Edits to an antibody Fv modelled against an HPt domain-containing protein

The antibody Fv covered a mostly helical surface of its target, an HPt domain-containing protein, together with an adjoining loop. This surface combined a methionine-rich hydrophobic patch with several serines and acidic residues. All structures and effects on binding described here came from computational prediction, and none was measured in a laboratory.

Target sequence: MKNTFCVDDLIMNFEGLPEVMLIDALESYCSEAQVYITELRSADLETSVRHAHSVKTMSKMVGARFMATICEEFEKTEGSGKVKKEHILAHWPEVKIEIETYVASLKY

Starting Fv: VH: EVQLVESGGGLVQPGGSLRLSCAASGFTFSDYNMSWVRQAPGKGLEWVSVIASSGRTSYADSVKGRFTISRHNSKNTLYLQMNSLRAEDTAVYYCARLLIFSGVWGQGTTVTVSS VL: DIVMTQSPSFLSASVGDRVTITCRASQGISKALAWYQQKPGKAPKLLIYAASNLQSGVPSRFSGSGSGTEFTLTISSLQPEDFATYYCQQIYSLTPLTFGQGTKLEIK

Computed backbone of the complex, before any changes:
């Protein structure tokens, strides 16, 4: 099982934040990361590295550990290593679905 | 790209009414809370109202009973109905989507309440 | 209501200076703090989200720090385009969202 979403990281990073605002954090993560992911498909290398950095930073904050790891590797190697942008693109739907499922469980 | 565009500002006499609109694009509008924030000339930012994705609303005390926030999700449009306008309501009114990881603002629409 | 107090309210500085603006919350707000830049006649522009994360497209001379009740925005080497008004904003509570009173940064 991949470390797709670790709720304990979210709670620790936002210690004391009310539940409604943790939901806001997760929803804004999904919205903002989706923008970078969508642009990543057609971006040049320089832009792709900047987008990977942005997705990495947000992923660490919300507990999306594997997304953070693969974005960090892509950024460090500038796409020349084992992790390619296609790995980031492929993993994103898994992260998004798991987070959306968790958010739904809090609302209902 | 997330975009918010306000319209409907203008000059109005005290006691008058005005309806502001905000056209949203680049995101699933119905999923998000939306806010109005205003800024009087030479002053700071003041939150006015929020409407949740559920349709729940909340208002600053200074506008309760006079202003009504609403949304039309299929038109991707946020509204602010302003009644019983006062001179102190004179401001630039911003439509905003304010989240922990994001803050997107329109360019604002100016409301002037003057005799 | 959560009161946000910025210090200083006005700051006069020269190009190249290091500038620090502080923001204090009347209660703990975790990392639920944003920094905005506003130029005359323009909407606020997001600089820093979640206390310390640089928004995409914002120059690296901007940085944010803090958690709980104390937050800082730092500009490491002031540029001509940085003369503006700066606001902190808490997003710990949505009703109301509250802003600091602003810090106007002027050219010396």
């Amino acid at each position: 099982m991949k470390n797709t979403f670790c709720v304990d990281d979210l709670i620790m990073n936002f210690e004391g934040l009310p539940e409604v605002m943790l939901i806001d954090a997760l929803e804004s993560y999904c919205s903002e990361a989706q923008v970078y992911i969508t642009e990543l498909r057609s971006a040049d290398l320089e832009t792709s590295v900047r987008h990977a950095h942005s997705v990495k930073t947000m992923s660490k904050m919300v507990g999306a550990r594997f997304m953070a790891t693969i974005c960090e590797e892509f950024e460090k190697t500038e796409g020349s290593g084992k992790v390619k942008k296609e790995h980031i693109l492929a993993h994103w739907p898994e992260v998004k679905i798991e987070i959306e499922t968790y958010v739904a469980s809090l609302k209902y | 790209e997330v975009q918010l565009v306000e319209s409907g500002g203008g000059l109005v006499q005290p006691g008058g009414s005005l309806r502001l609109s905000c056209a949203a694009s680049g995101f699933t509008f119905s999923d998000y809370n939306m806010s109005w924030v205003r800024q009087a000339p030479g002053k700071g930012l003041e939150w006015v109202s929020v409407i949740a994705s559920s349709g729940r609303t909340s208002y600053a005390d200074s506008v309760k009973g006079r202003f009504t926030i609403s949304r039309h999700n299929s038109k991707n449009t946020l509204y602010l109905q302003m009644n019983s306008l006062r001179a102190e309501d004179t401001a630039v009114y911003y439509c905003a989507r304010l989240l922990i990881f994001s803050g997107v603002w329109g360019q604002g629409t100016t409301v002037t309440v003057s005799s | 209501d959560i009161v946000m107090t910025q210090s200083p309210s006005f700051l006069s500085a020269s190009v190249g200076d290091r500038v620090t603006i502080t923001c204090r919350a009347s209660q703990g707000i975790s990392k639920a703090l944003a920094w905005y830049q506003q130029k005359p006649g323009k909407a606020p522009k997001l600089l820093i989200y979640a206390a310390s994360n640089l928004q995409s497209g914002v120059p690296s001379r901007f940085s944010g720090s803090g958690s709980g009740t104390e937050f800082t925005l730092t500009i490491s080497s002031l540029q001509p385009e940085d003369f503006a008004t700066y606001y902190c904003q808490q997003i710990y509570s949505l009703t109301p969202l509250t802003f600091g009173q602003g810090t106007k940064l002027e050219i010396k």

Residues are numbered sequentially along each chain, without an antibody numbering scheme. Each round applied an edit to the incumbent, the best design up to that point.

Round 1. Light-chain p.Tyr49Ile replaced a framework tyrosine that rested against target Met58. The edited binder was predicted to hold the target far less well than the incumbent. No reliable binding arrangement emerged, possibly because the shorter, branched isoleucine could not substitute for the aromatic ring. Tyrosine was retained.

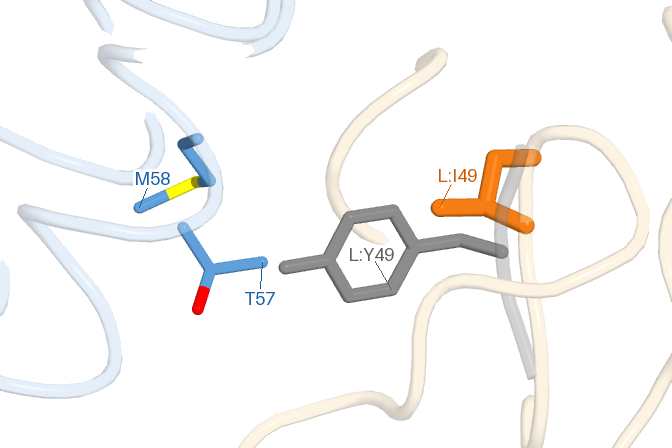
Light-chain p.Tyr49Ile is superimposed on the earlier design's pose near target Thr57 and Met58, with the old side chain gray, the new one orange and target residues blue. In every panel, a dashed line is a polar contact in that particular model; the text counts only contacts that most of the models share.

Round 2. Heavy-chain p.Ser102Arg changed a CDR-H3 serine that touched and hydrogen-bonded to target Glu32. Relative to the incumbent, predicted binding was far worse, and the edit was dropped. The variant could not be placed with confidence. Although arginine complements glutamate in charge, it may have been too long for a site where a small hydroxyl already reached the acid.

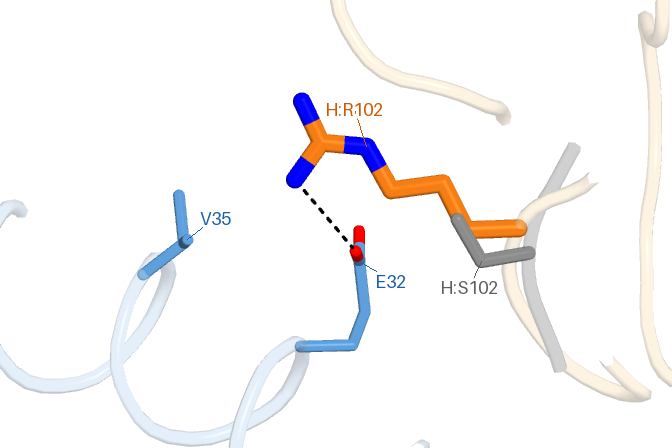
Heavy-chain p.Ser102Arg is shown with target Glu32 and Val35.

Round 3. Heavy-chain p.Ser53Lys altered a CDR-H2 serine that had no consistent contact with the target. Modelled in the complex, the variant appeared to be a stronger binder and became the incumbent. The lysine formed a salt bridge with target Glu27, although it also approached the like charge of target Lys107. Heavy-chain Leu99 lost its contact with target Asp24, and heavy-chain Ile100 and Phe101 lost backbone hydrogen bonds to target Asp24 and Ser28, respectively. The new charge pair presumably outweighed these costs.

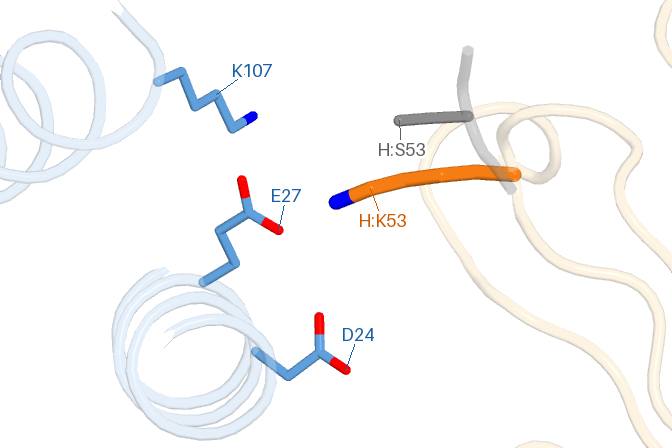
Heavy-chain p.Ser53Lys is shown with target Asp24, Glu27 and Lys107.

Round 4. Light-chain p.Leu94Phe enlarged a CDR-L3 residue lying against target Met21. The computed interface was about as stable as before, so the incumbent stood. Phenylalanine met the same methionine and found no further partner, suggesting that the ring added little to what leucine supplied.

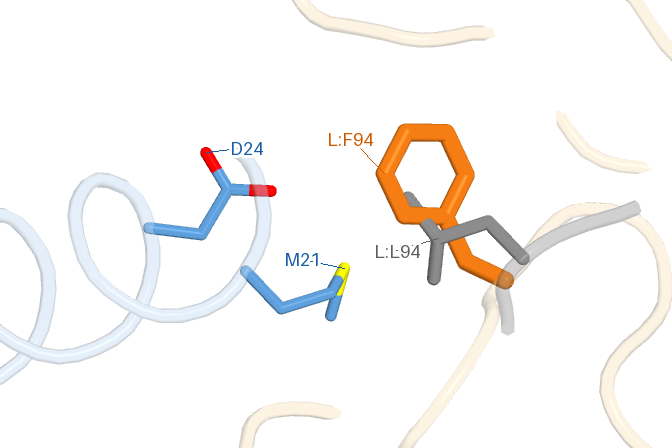
Light-chain p.Leu94Phe appears beside target Met21 and Asp24.

Round 5. Heavy-chain p.Phe101Ser replaced a CDR-H3 ring that contacted target Phe14, Ala25, Ser28, Tyr29, Met58, Met61 and Val62. Predicted affinity fell far below that of the incumbent, and the edit was rejected. No dependable complex was obtained. A small polar serine probably left this largely hydrophobic pocket unfilled.

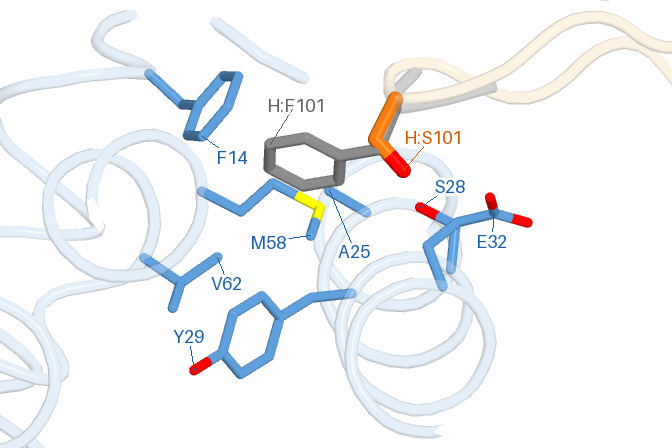
Heavy-chain p.Phe101Ser is overlaid on the earlier design's pose among target Phe14, Ala25, Ser28, Tyr29, Glu32, Met58 and Val62.

Round 6. Light-chain p.Tyr49Ile was applied again, now to the design carrying heavy-chain Lys53, in which the tyrosine touched target Met58 and hydrogen-bonded to target Thr57. The resulting binder was expected to attach far more weakly than the incumbent and was discarded. Isoleucine made no persistent target contact, although light-chain Ala50 gained one with target Met61. Isoleucine lacks both the reach and the hydroxyl of tyrosine, which likely accounted for the loss.

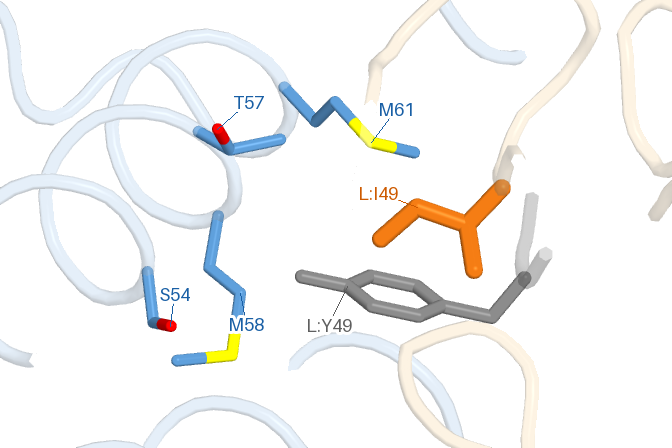
Light-chain p.Tyr49Ile is shown with target Ser54, Thr57, Met58 and Met61.

Round 7. Light-chain p.Tyr92His exchanged a CDR-L3 tyrosine that hydrogen-bonded to the backbone of target Gly16 and lay against target Leu17 and Pro18. Predicted binding was about the same as for the incumbent, which was kept. Histidine preserved these interactions, while heavy-chain Asn33 gained a hydrogen bond to target Asp24 and light-chain Ser30 came against target Phe14. Either ring, each able to donate a hydrogen bond, seemed to suit this target loop.

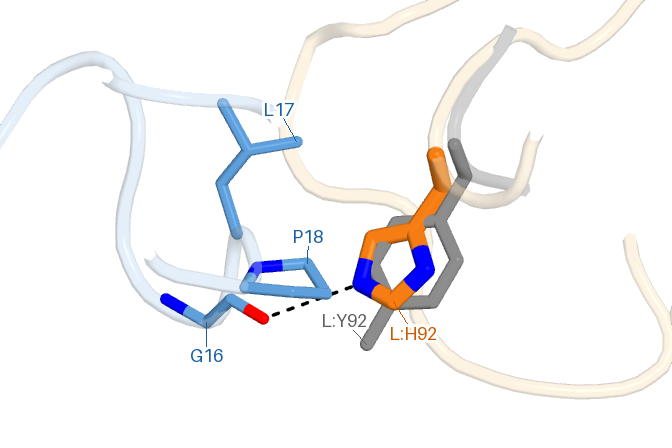
Light-chain p.Tyr92His appears beside target Gly16, Leu17 and Pro18.

Round 8. Light-chain p.Ser30Thr added a methyl group to a CDR-L1 serine that hydrogen-bonded to the backbone of target Glu15 and touched target Leu17. The modelled variant appeared to be a far weaker binder and was set aside. Its position on the target was uncertain. Since threonine keeps the hydroxyl, crowding by the methyl group near the target loop was a possible cause.

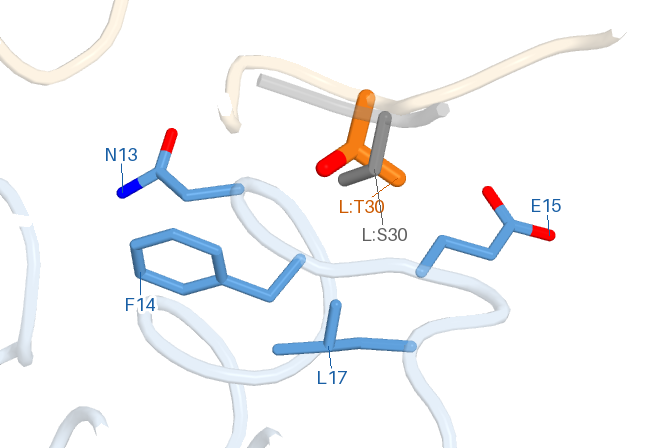
Light-chain p.Ser30Thr is shown with target Asn13, Phe14, Glu15 and Leu17.

Round 9. Heavy-chain p.Phe101Trp changed the ring seated among target Phe14, Ala25, Ser28, Tyr29, Met58, Met61 and Val62. The interface was predicted to be more stable, and the edit was carried forward. Tryptophan kept all of these neighbours and added hydrogen bonds to target Ser28 and the backbone of target Ala25. Heavy-chain Leu99 also gained contact with target Glu32. The larger indole plausibly filled the pocket more completely while offering a hydrogen-bond donor that the phenyl ring lacked.

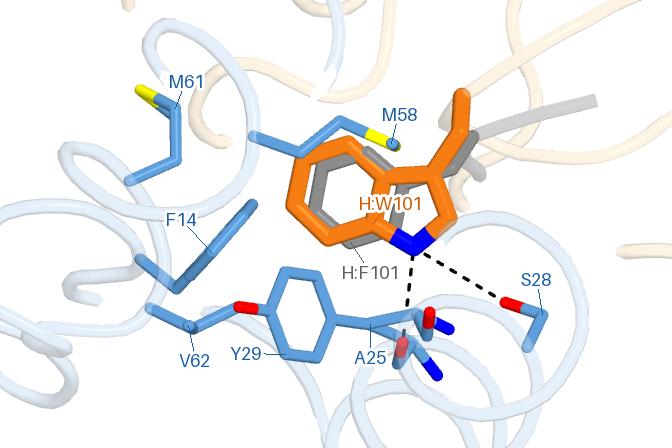
Heavy-chain p.Phe101Trp is shown among target Phe14, Ala25, Ser28, Tyr29, Met58, Met61 and Val62.

Round 10. Heavy-chain p.Ile100Thr replaced a CDR-H3 isoleucine nestled against target Phe14 and Ala25. Computed affinity trailed that of the incumbent by a wide margin, so isoleucine stayed. The prediction gave no trustworthy arrangement of the complex. Threonine is similarly branched but smaller and more polar, and it probably covered these nonpolar residues poorly.

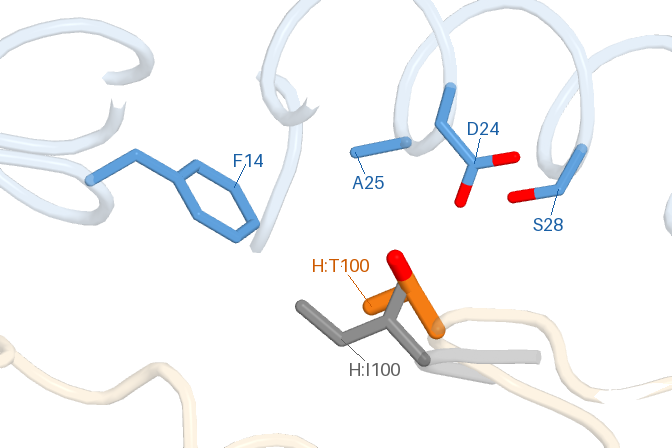
Heavy-chain p.Ile100Thr appears with target Phe14, Asp24, Ala25 and Ser28.

Round 11. Light-chain p.Ala32Tyr enlarged a CDR-L1 alanine that only grazed target Leu17. The binder bearing it was predicted to adhere far less well than the incumbent and was not kept. It had no well-defined placement on the target. The space beside the target loop may have been too narrow for a tyrosine ring.

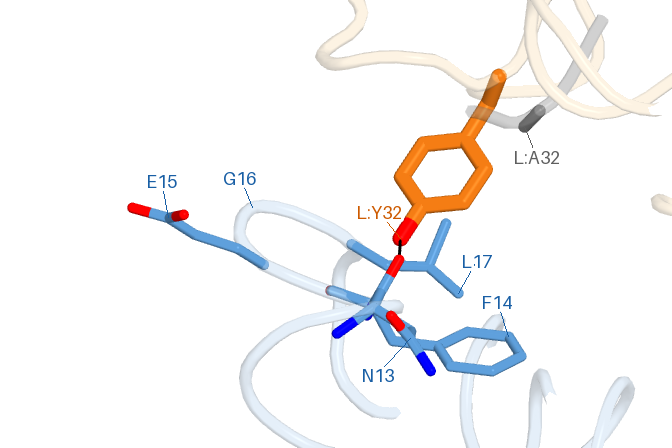
Light-chain p.Ala32Tyr is shown with target Asn13, Phe14, Glu15, Gly16 and Leu17.

Round 12. Light-chain p.Asn53Phe changed a CDR-L2 asparagine in marginal contact with target Thr57 and Met61. Compared with the incumbent, the variant was expected to bind far worse, and asparagine remained. No reliable complex was available to explain the result. Phenylalanine often pairs well with methionine, but its bulk may not have fitted here.

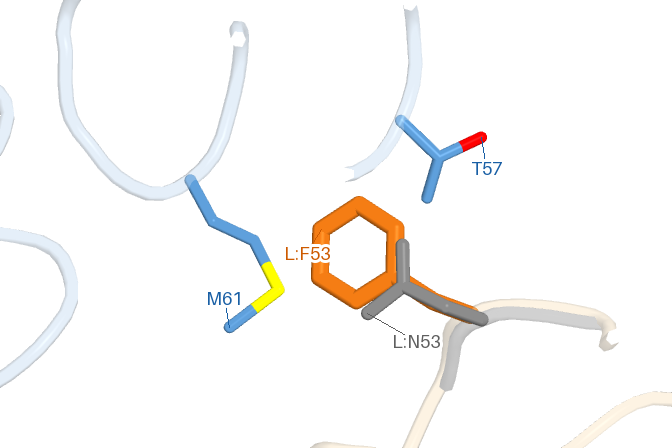
Light-chain p.Asn53Phe appears beside target Thr57 and Met61.

Round 13. Heavy-chain p.Leu99Thr replaced a CDR-H3 leucine that lay against target Ser28 and Glu32. In the modelled complex, the variant appeared to be a far stronger binder, and it became the incumbent. Threonine kept both contacts and added a hydrogen bond to target Glu32. Heavy-chain Asp31 and Asn33 gained hydrogen bonds to target Ser31 and Asp24, respectively, and heavy-chain Tyr32 settled against target Glu32. A compact hydroxyl-bearing residue likely matched this polar spot better than leucine and may have let CDR-H1 approach more closely.

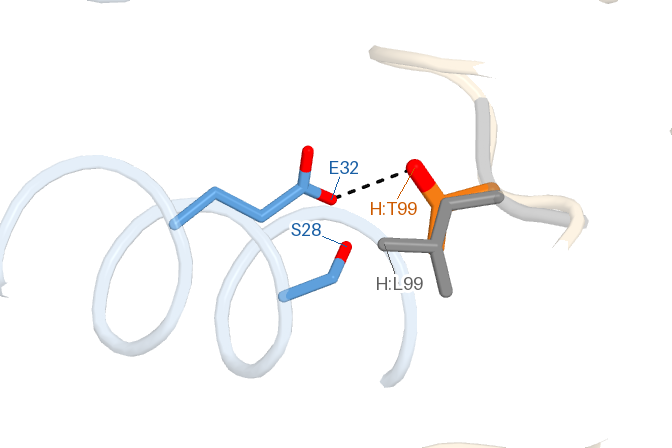
Heavy-chain p.Leu99Thr is shown with target Ser28 and Glu32.

Round 14. Heavy-chain p.Trp101Gly replaced the residue that contacted target Phe14, Ala25, Ser28, Tyr29, Glu32, Met58, Met61 and Val62, with hydrogen bonds to Ser28 and the Ala25 backbone. The predicted interface was far less stable, and tryptophan was retained. The variant could not be positioned reliably. As with serine in round 5, the likely cause was an emptied pocket, perhaps compounded by a more flexible CDR-H3.

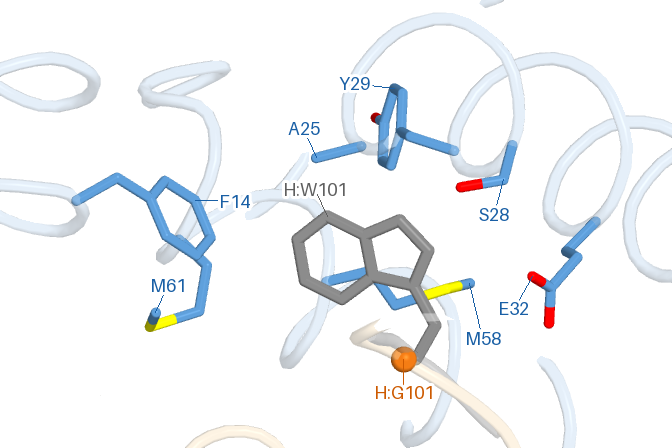
Heavy-chain p.Trp101Gly is superimposed on the earlier design's pose among target Phe14, Ala25, Ser28, Tyr29, Glu32, Met58 and Met61.

Round 15. Heavy-chain p.Asp31Lys reversed the charge of a CDR-H1 residue that hydrogen-bonded to target Ser31. Expected affinity roughly equalled that of the incumbent, and the edit was not adopted. Lysine only brushed that serine. Elsewhere, heavy-chain Lys53 gained a salt bridge with target Asp24, heavy-chain Arg97 came to rest against target Glu32, and the backbone of light-chain Leu54 hydrogen-bonded to target His53. Either these gains offset the lost bond, or that bond may have contributed little.

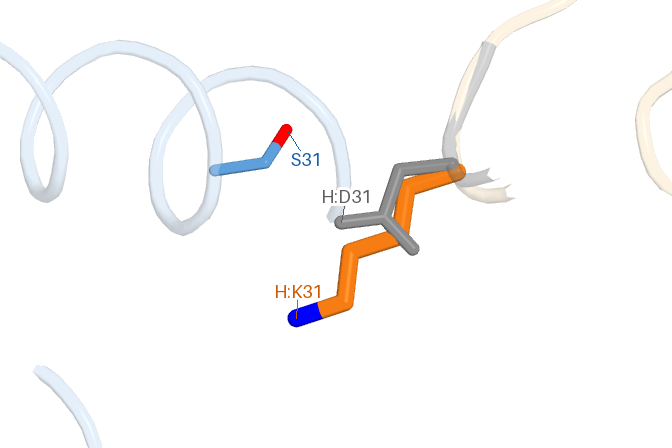
Heavy-chain p.Asp31Lys appears beside target Ser31.

Round 16. Light-chain p.Leu94Ile shifted the branch point of the side chain touching target Met21. The binder was predicted to hold the target about as well as the incumbent, which remained in place. Isoleucine made only slight contact with the methionine, while heavy-chain Arg97 gained packing against target Glu32. Together with round 4, this suggested a position tolerant of different hydrophobic shapes.

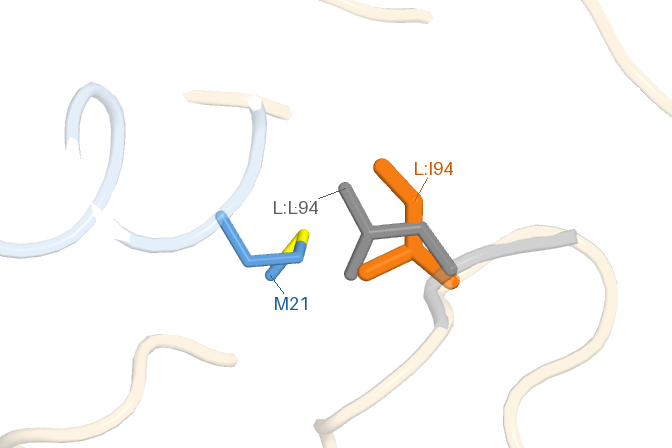
Light-chain p.Leu94Ile is shown with target Met21.

The best design overall was the incumbent from round 13, carrying heavy-chain p.Ser53Lys + p.Leu99Thr + p.Phe101Trp and an unchanged light chain. It was predicted to bind far better than the starting Fv, and its interface was modelled with confidence.

Final Fv: VH: EVQLVESGGGLVQPGGSLRLSCAASGFTFSDYNMSWVRQAPGKGLEWVSVIAKSGRTSYADSVKGRFTISRHNSKNTLYLQMNSLRAEDTAVYYCARLTIWSGVWGQGTTVTVSS VL: DIVMTQSPSFLSASVGDRVTITCRASQGISKALAWYQQKPGKAPKLLIYAASNLQSGVPSRFSGSGSGTEFTLTISSLQPEDFATYYCQQIYSLTPLTFGQGTKLEIK

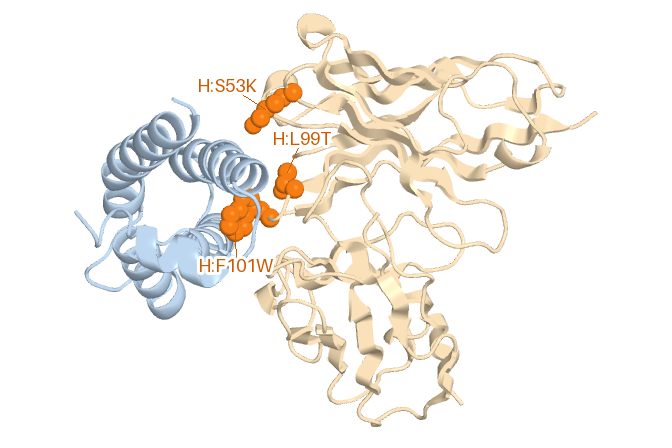
The whole final complex is shown with the target pale blue, the binder pale orange and the side chains of heavy-chain p.Ser53Lys + p.Leu99Thr + p.Phe101Trp as orange spheres.

The predictions favored an interface centred on CDR-H3. Heavy-chain position 101 called for a large aromatic residue, with tryptophan the best of those tried, in the pocket lined by target Phe14, Tyr29, Met58, Met61 and Val62, supported by the hydrophobic heavy-chain Ile100. Beside this core, small hydroxyl-bearing residues at heavy-chain positions 99 and 102 suited target Glu32, which also paired with heavy-chain Arg97. A lysine at heavy-chain position 53 was favored opposite target Glu27. Along the target loop, the predictions preferred serine at light-chain position 30 and accepted tyrosine or histidine at light-chain position 92, while leucine, isoleucine and phenylalanine served similarly at light-chain position 94.

The predictions disfavored small or polar replacements for the hydrophobic core, arginine at heavy-chain position 102, and the bulkier residues tried at light-chain positions 30, 32 and 53. They also favored keeping light-chain Tyr49 over isoleucine, although it was not among the steady contacts of the final complex.